# Editing a nanobody against an ArsR family regulator

The target is an ArsR family transcriptional regulator from Haloferacales.

Target sequence: MEQREEPPAGMLDELARVPVDEALDALNHSQRREVLMKLLTRDSQESLPVVFADSKGSADELDRAVTADYAHLSKLAEYGFISWNRDTQEVTQGSNFGDIDPLLQLLADNEAELPDSWL

Starting nanobody: QVQLQESGGGLVQAGGSLRLSCAGSGRMSEIAAMAWFRQAPGKEREFVSSIRWDNGAAVYRDSVKGRFTIARDNAANAVYLQMNSLKPEDTAVYYCAAAESFVSDHYWGQGTQVTVSS

Predicted complex (target, then binder):
Amino acid sequence: MEQREEPPAGMLDELARVPVDEALDALNHSQRREVLMKLLTRDSQESLPVVFADSKGSADELDRAVTADYAHLSKLAEYGFISWNRDTQEVTQGSNFGDIDPLLQLLADNEAELPDSWL
Amino acid sequence: QVQLQESGGGLVQAGGSLRLSCAGSGRMSEIAAMAWFRQAPGKEREFVSSIRWDNGAAVYRDSVKGRFTIARDNAANAVYLQMNSLKPEDTAVYYCAAAESFVSDHYWGQGTQVTVSS
């Protein structure tokens, strides 16, 4: 009878704190998926240009769409999956990109099996 | 597949105004946004302003807010940059850029020189 080695009790807490929920939340929008998947094919220092609007103070319908685009980059940066240079409007892999990298690679390797709306 | 041509650059005194134009041709129906960047000698190319093609929402770098205005004309496949209250630090080659998505490699124009003399 073979028995798997059980993780320590603290391992379950670490699994609960593994960034799986953050990774899934990051992937829960097409624009965030596009950013992350394009960064996957680049070196860690290679930049990816972004186009977005920085909404300040306006509340009309145009500004709401712009605010949503801005929030996508902010969410990814807050998770540490990207670094965002606002002077050049470029993104690079963030310090935590390695946490989502394996999941992105799995998805990239199986792109043909993903829904058409994936990207 | 997209070609961009800038015009309207030149020499102007500080406090003056210029209007840059960028005409696009080719597969412009796939463009999601257009932007202006600039590069001074010895410096990195920096973002100036962008505008979303679908709704006209605009973004500006902080140092140009209130002085520069970006506008689009979808029918003419063009974007414009009205530059007022120009300063010597605005001296640069200004590049028009177009992007097919929120994140993409950009199509670039060849640039137009803006020189602001004191």
């Amino acid at each position: 009878m073979e028995q798997r080695e059980e993780p320590p009790a603290g391992m379950l807490d670490e699994l609960a704190r593994v960034p799986v929920d953050e990774a899934l939340d990051a992937l829960n929008h097409s624009q965030r998926r596009e950013v992350l998947m394009k960064l996957l094919t680049r070196d860690s220092q290679e930049s990816l240009p972004v186009v977005f609007a920085d909404s300040k103070g306006s509340a009309d319908e145009l500004d709401r769409a712009v605010t949503a685009d801005y929030a996508h980059l902010s969410k990814l940066a807050e998770y540490g999956f990207i670094s965002w240079n606002r002077d050049t409007q470029e993104v690079t892999q963030g310090s935590n990109f390695g946490d989502i990298d394996p999941l992105l690679q799995l998805l990239a390797d199986n792109e043909a099996e993903l829904p058409d709306s994936w990207l | 597949q997209v070609q961009l041509q800038e015009s309207g650059g030149g020499l102007v005194q500080a406090g003056g105004s210029l209007r840059l134009s960028c005409a696009g041709s080719g597969r412009m129906s796939e463009i999601a946004a257009m932007a202006w960047f600039r590069q001074a000698p010895g410096k990195e190319r920096e973002f100036v302003s962008s505008i979303r093609w679908d709704n006209g929402a605009a973004v500006y770098r902080d140092s140009v807010k209130g002085r520069f205005t970006i506008a689009r004309d979808n029918a003419a496949n063009a974007v414009y940059l009205q530059m007022n209250s120009l300063k010597p630090e605005d001296t640069a080659v200004y590049y028009c850029a177009a992007a097919e998505s929120f994140v993409s490699d950009h199509y670039w124009g060849q640039g137009t020189q803006v020189t602001v003399s004191s």

All structures and binding outcomes here are computational predictions, not measurements.

## 1. F102R+D105M

Both edits lie in the binder's CDR3 (numbering is sequential along each chain). Phe102 contacts target Gln31, Val35, Val51, Phe52, Asp69 and Leu73, while Asp105 forms a salt bridge with target Arg42. Predicted binding is far weaker, and the starting design remains the baseline. No reliable pose emerges. Burying a charge among largely nonpolar residues is a plausible cause, as is losing the salt bridge.

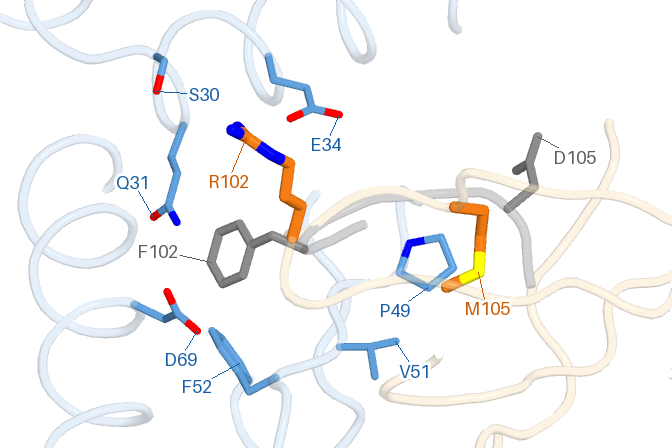
F102R+D105M near target Gln31, Val51, Phe52 and Asp69, with old side chains gray, new ones orange and target residues blue. Here and below, any dashes link polar atoms that lie close in one sampled model; the description keeps to bonds found in a majority of the models.

## 2. F102W

Tryptophan replaces the same Phe102, whose backbone also hydrogen-bonds to that of target Val51. The modelled interaction gets stronger, making this mutant the baseline. Trp102 retains that bond and most of the packing, and adds a hydrogen bond to target Glu34. The indole probably suits the site by combining an aromatic surface with a donor.

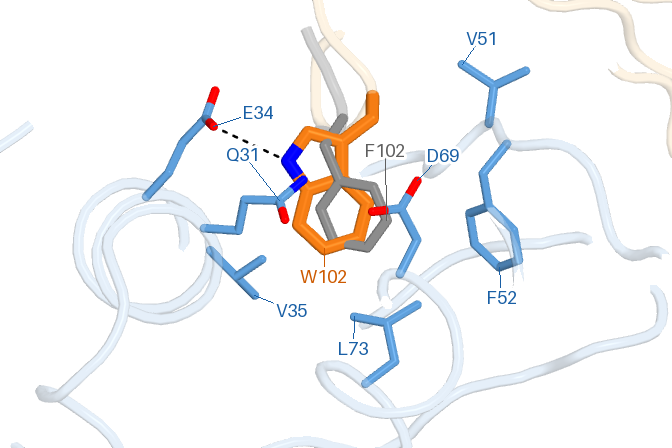
F102W among target Gln31, Glu34, Val35, Val51 and Leu73.

## 3. S50F+S104D

Ser50 in CDR2 grazes target Val51 and Phe52, and Ser104 in CDR3 shares a backbone hydrogen bond with target Pro49. Predicted affinity is lower, so neither edit is kept. Phe50 rests against both target residues, and Asp104 preserves the bond. Crowding at 50 or an unpaired charge at 104 may outweigh the added contact.

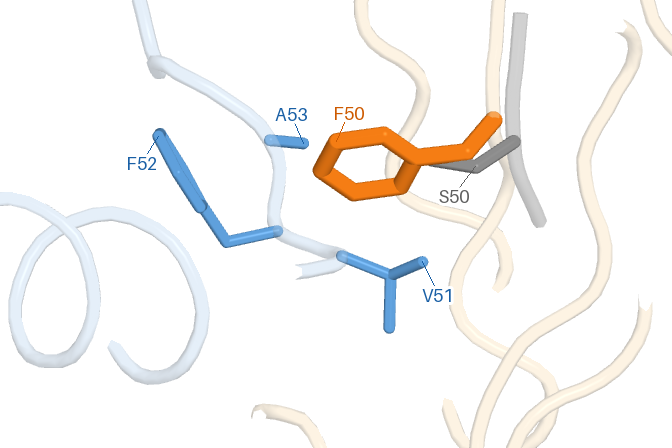
S50F beside target Val51, Phe52 and Ala53.

## 4. A32Y+S101D

Ala32 in CDR1 has no consistent partner, whereas Ser101 in CDR3 hydrogen-bonds to target Glu34. This mutant is expected to be a stronger binder and becomes the baseline. Tyr32 lies against target Val51 and hydrogen-bonds to the Ala53 backbone; Asp101 forms a salt bridge with target Lys38. Together these gains apparently outweigh placing Asp101 near the like-charged Glu34 and losing binder Arg52's salt bridge to target Asp69.

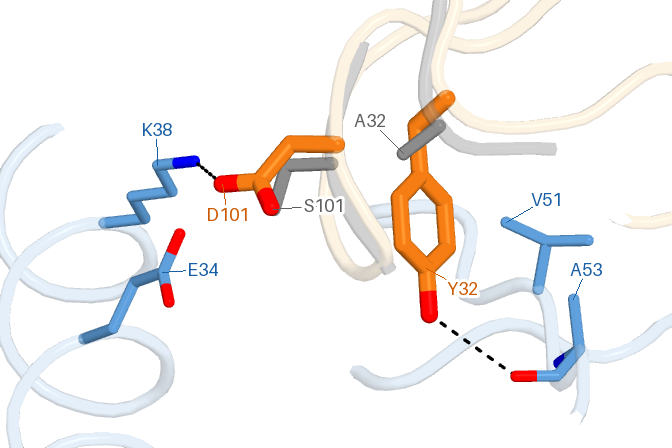
A32Y+S101D with target Glu34, Lys38, Val51 and Ala53.

## 5. Y32G+S104N

These edits replace Tyr32, which engages target Val51 and Ala53, and Ser104, which bonds to target Pro49. The modelled interaction gets much weaker, and the baseline stands. Gly32 makes no lasting contact, while Asn104 keeps the backbone bond. The missing ring is the more visible explanation, though asparagine may contribute.

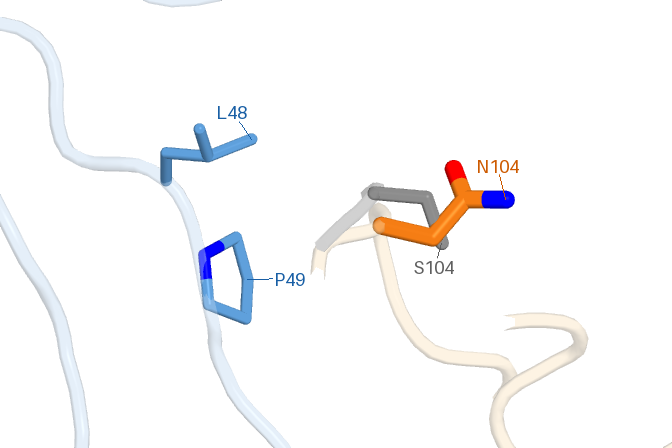
S104N beside target Leu48 and Pro49.

## 6. R52L

The binder's Arg52, in CDR2, contacts target Ala53 and Ser55. With leucine there, predicted affinity is about the same, and arginine stays. Leu52 still meets Ala53, although the Ser55 contact disappears, as does that between binder Val103 and target Val35. The positive charge seems dispensable in this baseline.

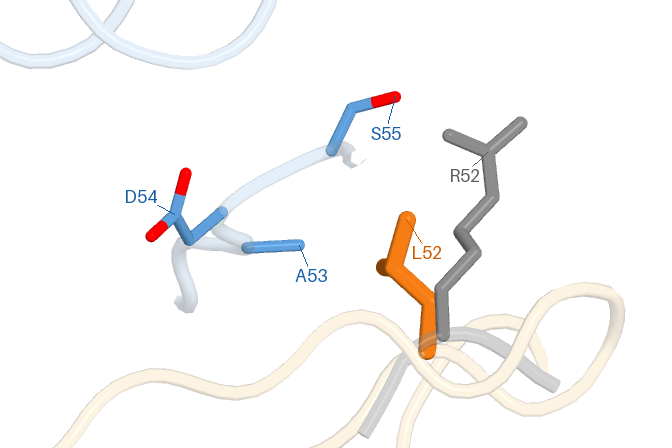
R52L near target Ala53, Asp54 and Ser55.

## 7. Y32L

Leucine takes the place of Tyr32, the partner of target Val51 and Ala53. Predicted binding is weaker, so the edit is dropped. Leu32 holds neither contact, suggesting that hydrophobicity is insufficient without tyrosine's reach, shape or hydroxyl.

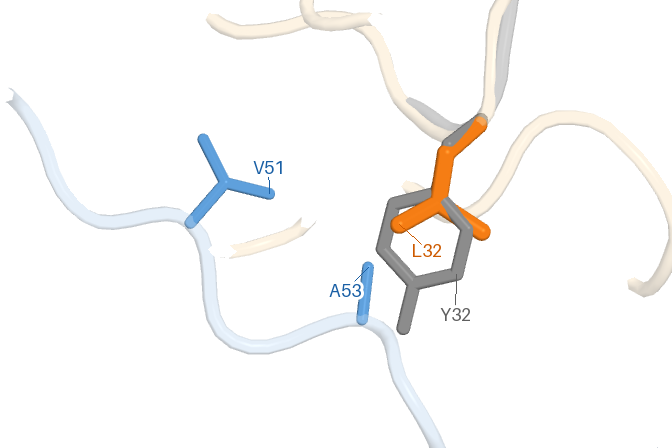
Y32L beside target Val51 and Ala53.

## 8. Y32M+S50W

Tyr32, against target Val51 and Ala53, changes along with Ser50, which in this baseline hydrogen-bonds to the target's Phe52 backbone. The mutant is expected to be a far weaker binder and is discarded. Met32 touches target Val51, and Trp50 touches Val51 and Phe52. However, binder Ala33, Arg52 and Trp102 lose their respective interactions with target Val51, Ala53 and Glu34, perhaps because the bulky Trp50 disturbs the fit.

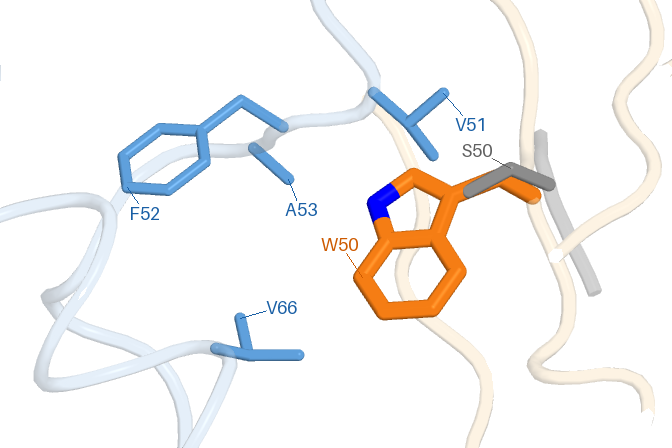
S50W with target Val51, Phe52, Ala53 and Val66.

## 9. I51V+N55S

In CDR2, Ile51 only brushes target Ala53, while Asn55 hydrogen-bonds to the backbone of target Asp54 and Ser55. Predicted binding is essentially unchanged, and the baseline is retained. The new valine has no steady partner and the serine makes only faint contacts, while binder Ala57 now meets target Gly57. The lost bonds may be worth little, or may be compensated.

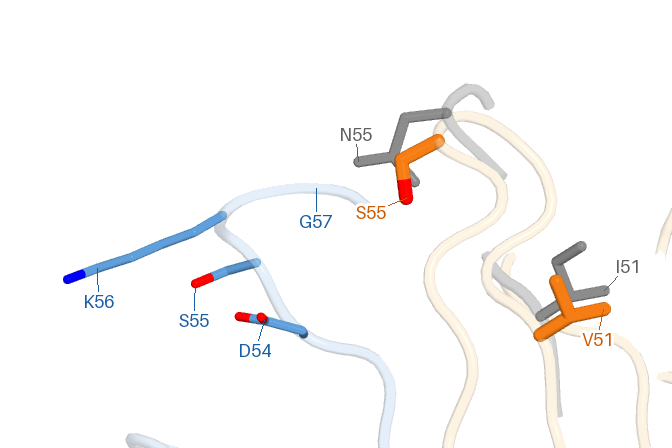
I51V+N55S near target Asp54, Ser55, Lys56 and Gly57.

## 10. V59M+S104G

Val59 in CDR2 leans on target Phe52, and Ser104 bonds through its backbone to target Pro49. Predicted affinity is higher, and both edits enter the baseline. Met59 reaches target Asp54 as well as Phe52, while Gly104 maintains the backbone bond. Broader packing or an easier loop conformation could be responsible; neither edit is tested alone.

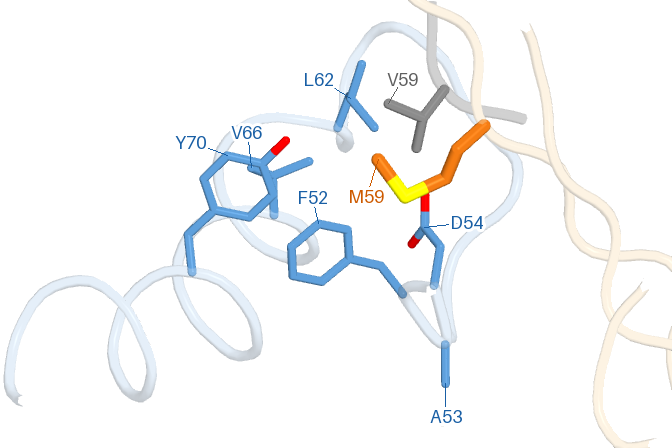
V59M among target Phe52, Asp54, Leu62 and Val66.

## 11. Y32M+V103G

Tyr32 now contacts only target Val51. Val103 in CDR3 nestles among target Glu34, Val35, Lys38, Leu48 and Val50, and its backbone hydrogen-bonds to Lys38. Replacing both makes the modelled interaction far weaker, so the baseline holds. The complex cannot be placed with confidence. Glycine probably empties a well-filled site and loosens the loop, though Met32 may share the blame.

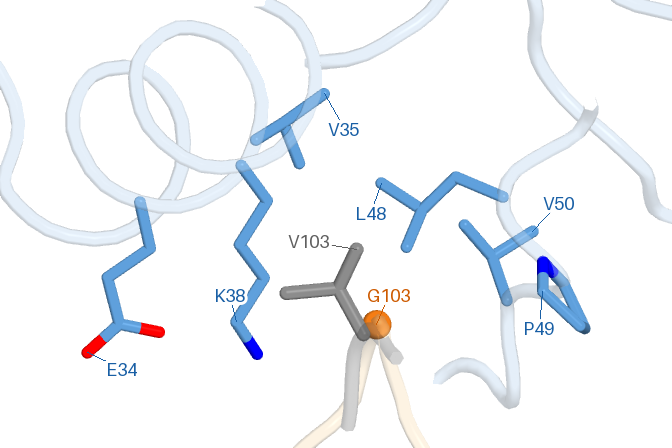
V103G with target Glu34, Val35, Lys38, Leu48 and Val50.

## 12. R52K+A57S

Within CDR2, Arg52 touches target Ala53 and Ala57 skims target Asp54. The modelled interaction hardly changes, and neither edit is adopted. Lys52 preserves the Ala53 contact, and Ser57 only grazes Ala53 and Asp54, as might be expected of conservative edits at lightly engaged positions.

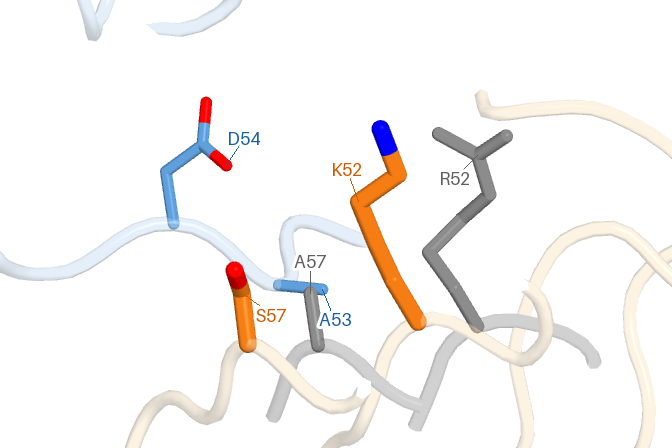
R52K+A57S beside target Ala53 and Asp54.

## 13. Y32F+G104E

Tyr32, against target Val51, loses its hydroxyl, and Gly104, bonded to target Pro49, gains an acidic side chain. Predicted binding is weaker, leaving the baseline in place. Both contacts survive, and Glu104 even adds a salt bridge to target Lys38, so the contacts do not explain the decline.

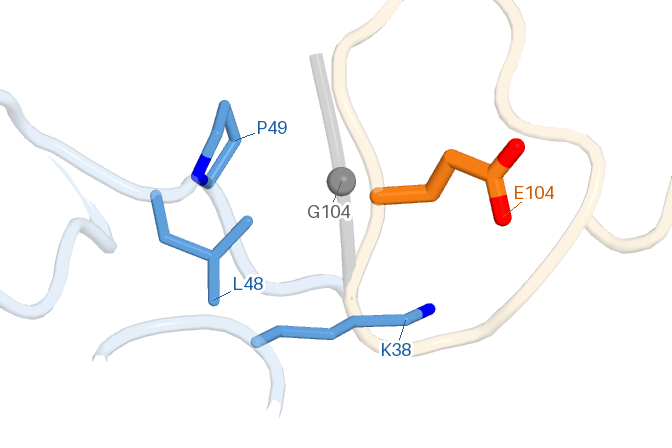
G104E near target Lys38, Leu48 and Pro49.

## 14. A33Y+M59Q

Ala33 in CDR1 sits against target Val51, and Met59 against target Phe52 and Asp54. This mutant has lower predicted affinity and is set aside. Tyr33 spreads over target Val51, Phe52 and Ala53, and Gln59 meets the latter two. Yet binder Tyr32 loses Val51 and binder Arg52 loses Ala53. The new ring may displace its neighbours, and polar glutamine may suit Phe52 less well.

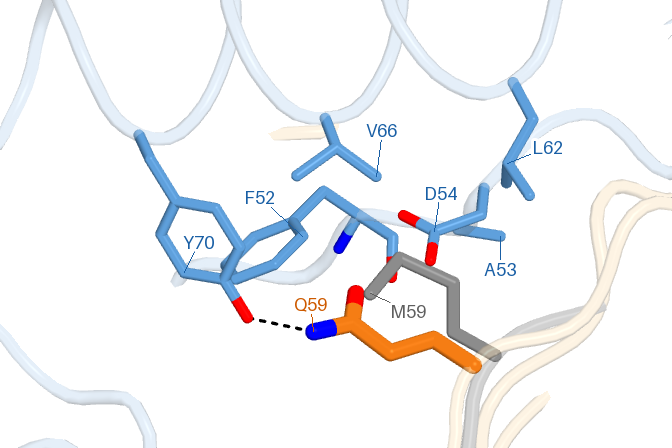
M59Q among target Phe52, Ala53, Asp54 and Val66.

## 15. Y32M

Methionine replaces Tyr32, the partner of target Val51, with no accompanying edit. A weaker binder is expected, and tyrosine stays. Met32 has no persistent contact, so a flexible chain seems a poor substitute for the ring. The larger declines in mutants 8 and 11 suggest that S50W and V103G carry their own costs, although only mutant 11 shares this baseline.

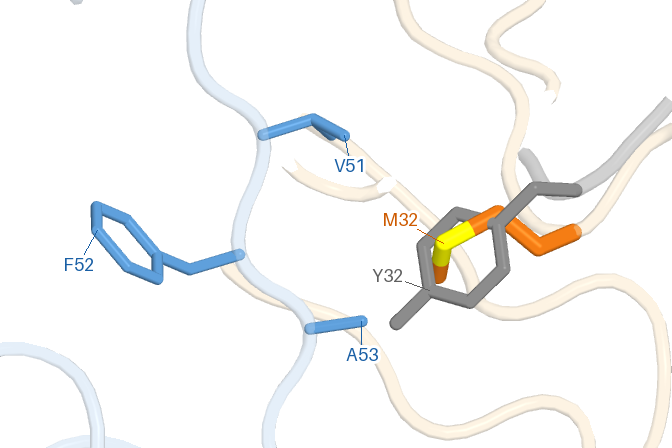
Y32M beside target Val51, Phe52 and Ala53.

## 16. G104Y

Gly104, whose only interaction is its backbone bond to target Pro49, becomes tyrosine. Predicted affinity is much lower, and the edit is rejected. Tyr104 keeps the bond and presses against target Pro49, Val50 and Val51, but the binder shifts. Despite some new contacts, framework Glu44 loses target Thr88, framework Phe47 loses its backbone bond to target Asp87, and Arg52 leaves target Ala53. The ring apparently fits only at the expense of the wider interface.

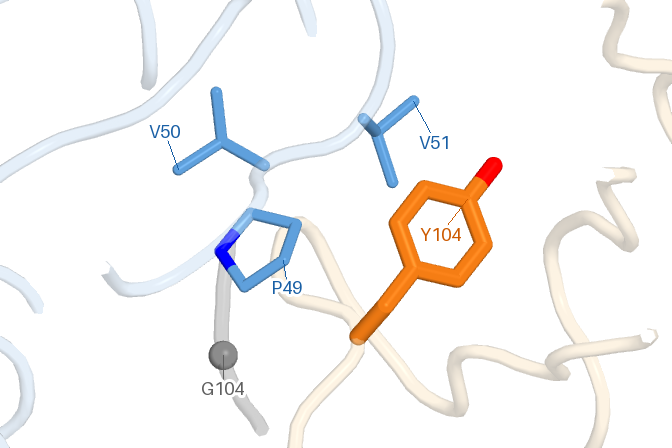
G104Y with target Pro49, Val50 and Val51, the old binder superimposed on the new pose.

## What this target favors

The best design is mutant 10, which carries A32Y+V59M+S101D+F102W+S104G. Its interface is confidently modelled, and its predicted binding is far stronger than that of the starting nanobody.

Final sequence: QVQLQESGGGLVQAGGSLRLSCAGSGRMSEIYAMAWFRQAPGKEREFVSSIRWDNGAAMYRDSVKGRFTIARDNAANAVYLQMNSLKPEDTAVYYCAAAEDWVGDHYWGQGTQVTVSS

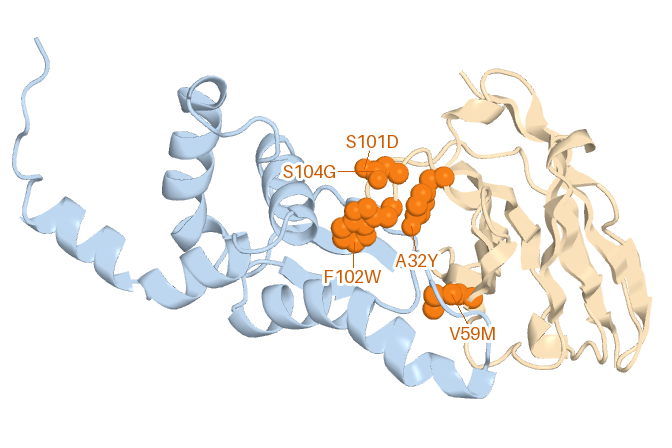
The final complex, with the target pale blue, the binder pale orange and side chains that differ from the start as orange spheres.

The predictions favor an interface centred on CDR3. Position 102 prefers an aromatic ring that can also donate a hydrogen bond to target Glu34, and 103 appears to need a hydrophobic side chain among target Val35, Leu48 and Val50. Aspartates at 101 and 105 pair with target Lys38 and Arg42, though neither contribution is isolated.

Around target Val51 and Phe52, the favored binder has tyrosine at 32, methionine at 59 and small residues at 33 and 50, with glycine at 104 beside target Pro49. Framework Glu44, Phe47 and Arg61 add contacts with target Asp87 to Gln89. Binder positions 51, 52, 55 and 57 tolerate the edits tried.

The predictions argue against leucine or methionine at 32 and a bulky ring at 104. Paired edits also caution against arginine at 102, glycine at 103 and large rings at 33 or 50. Extra local contacts are a poor guide when they come at the cost of established ones.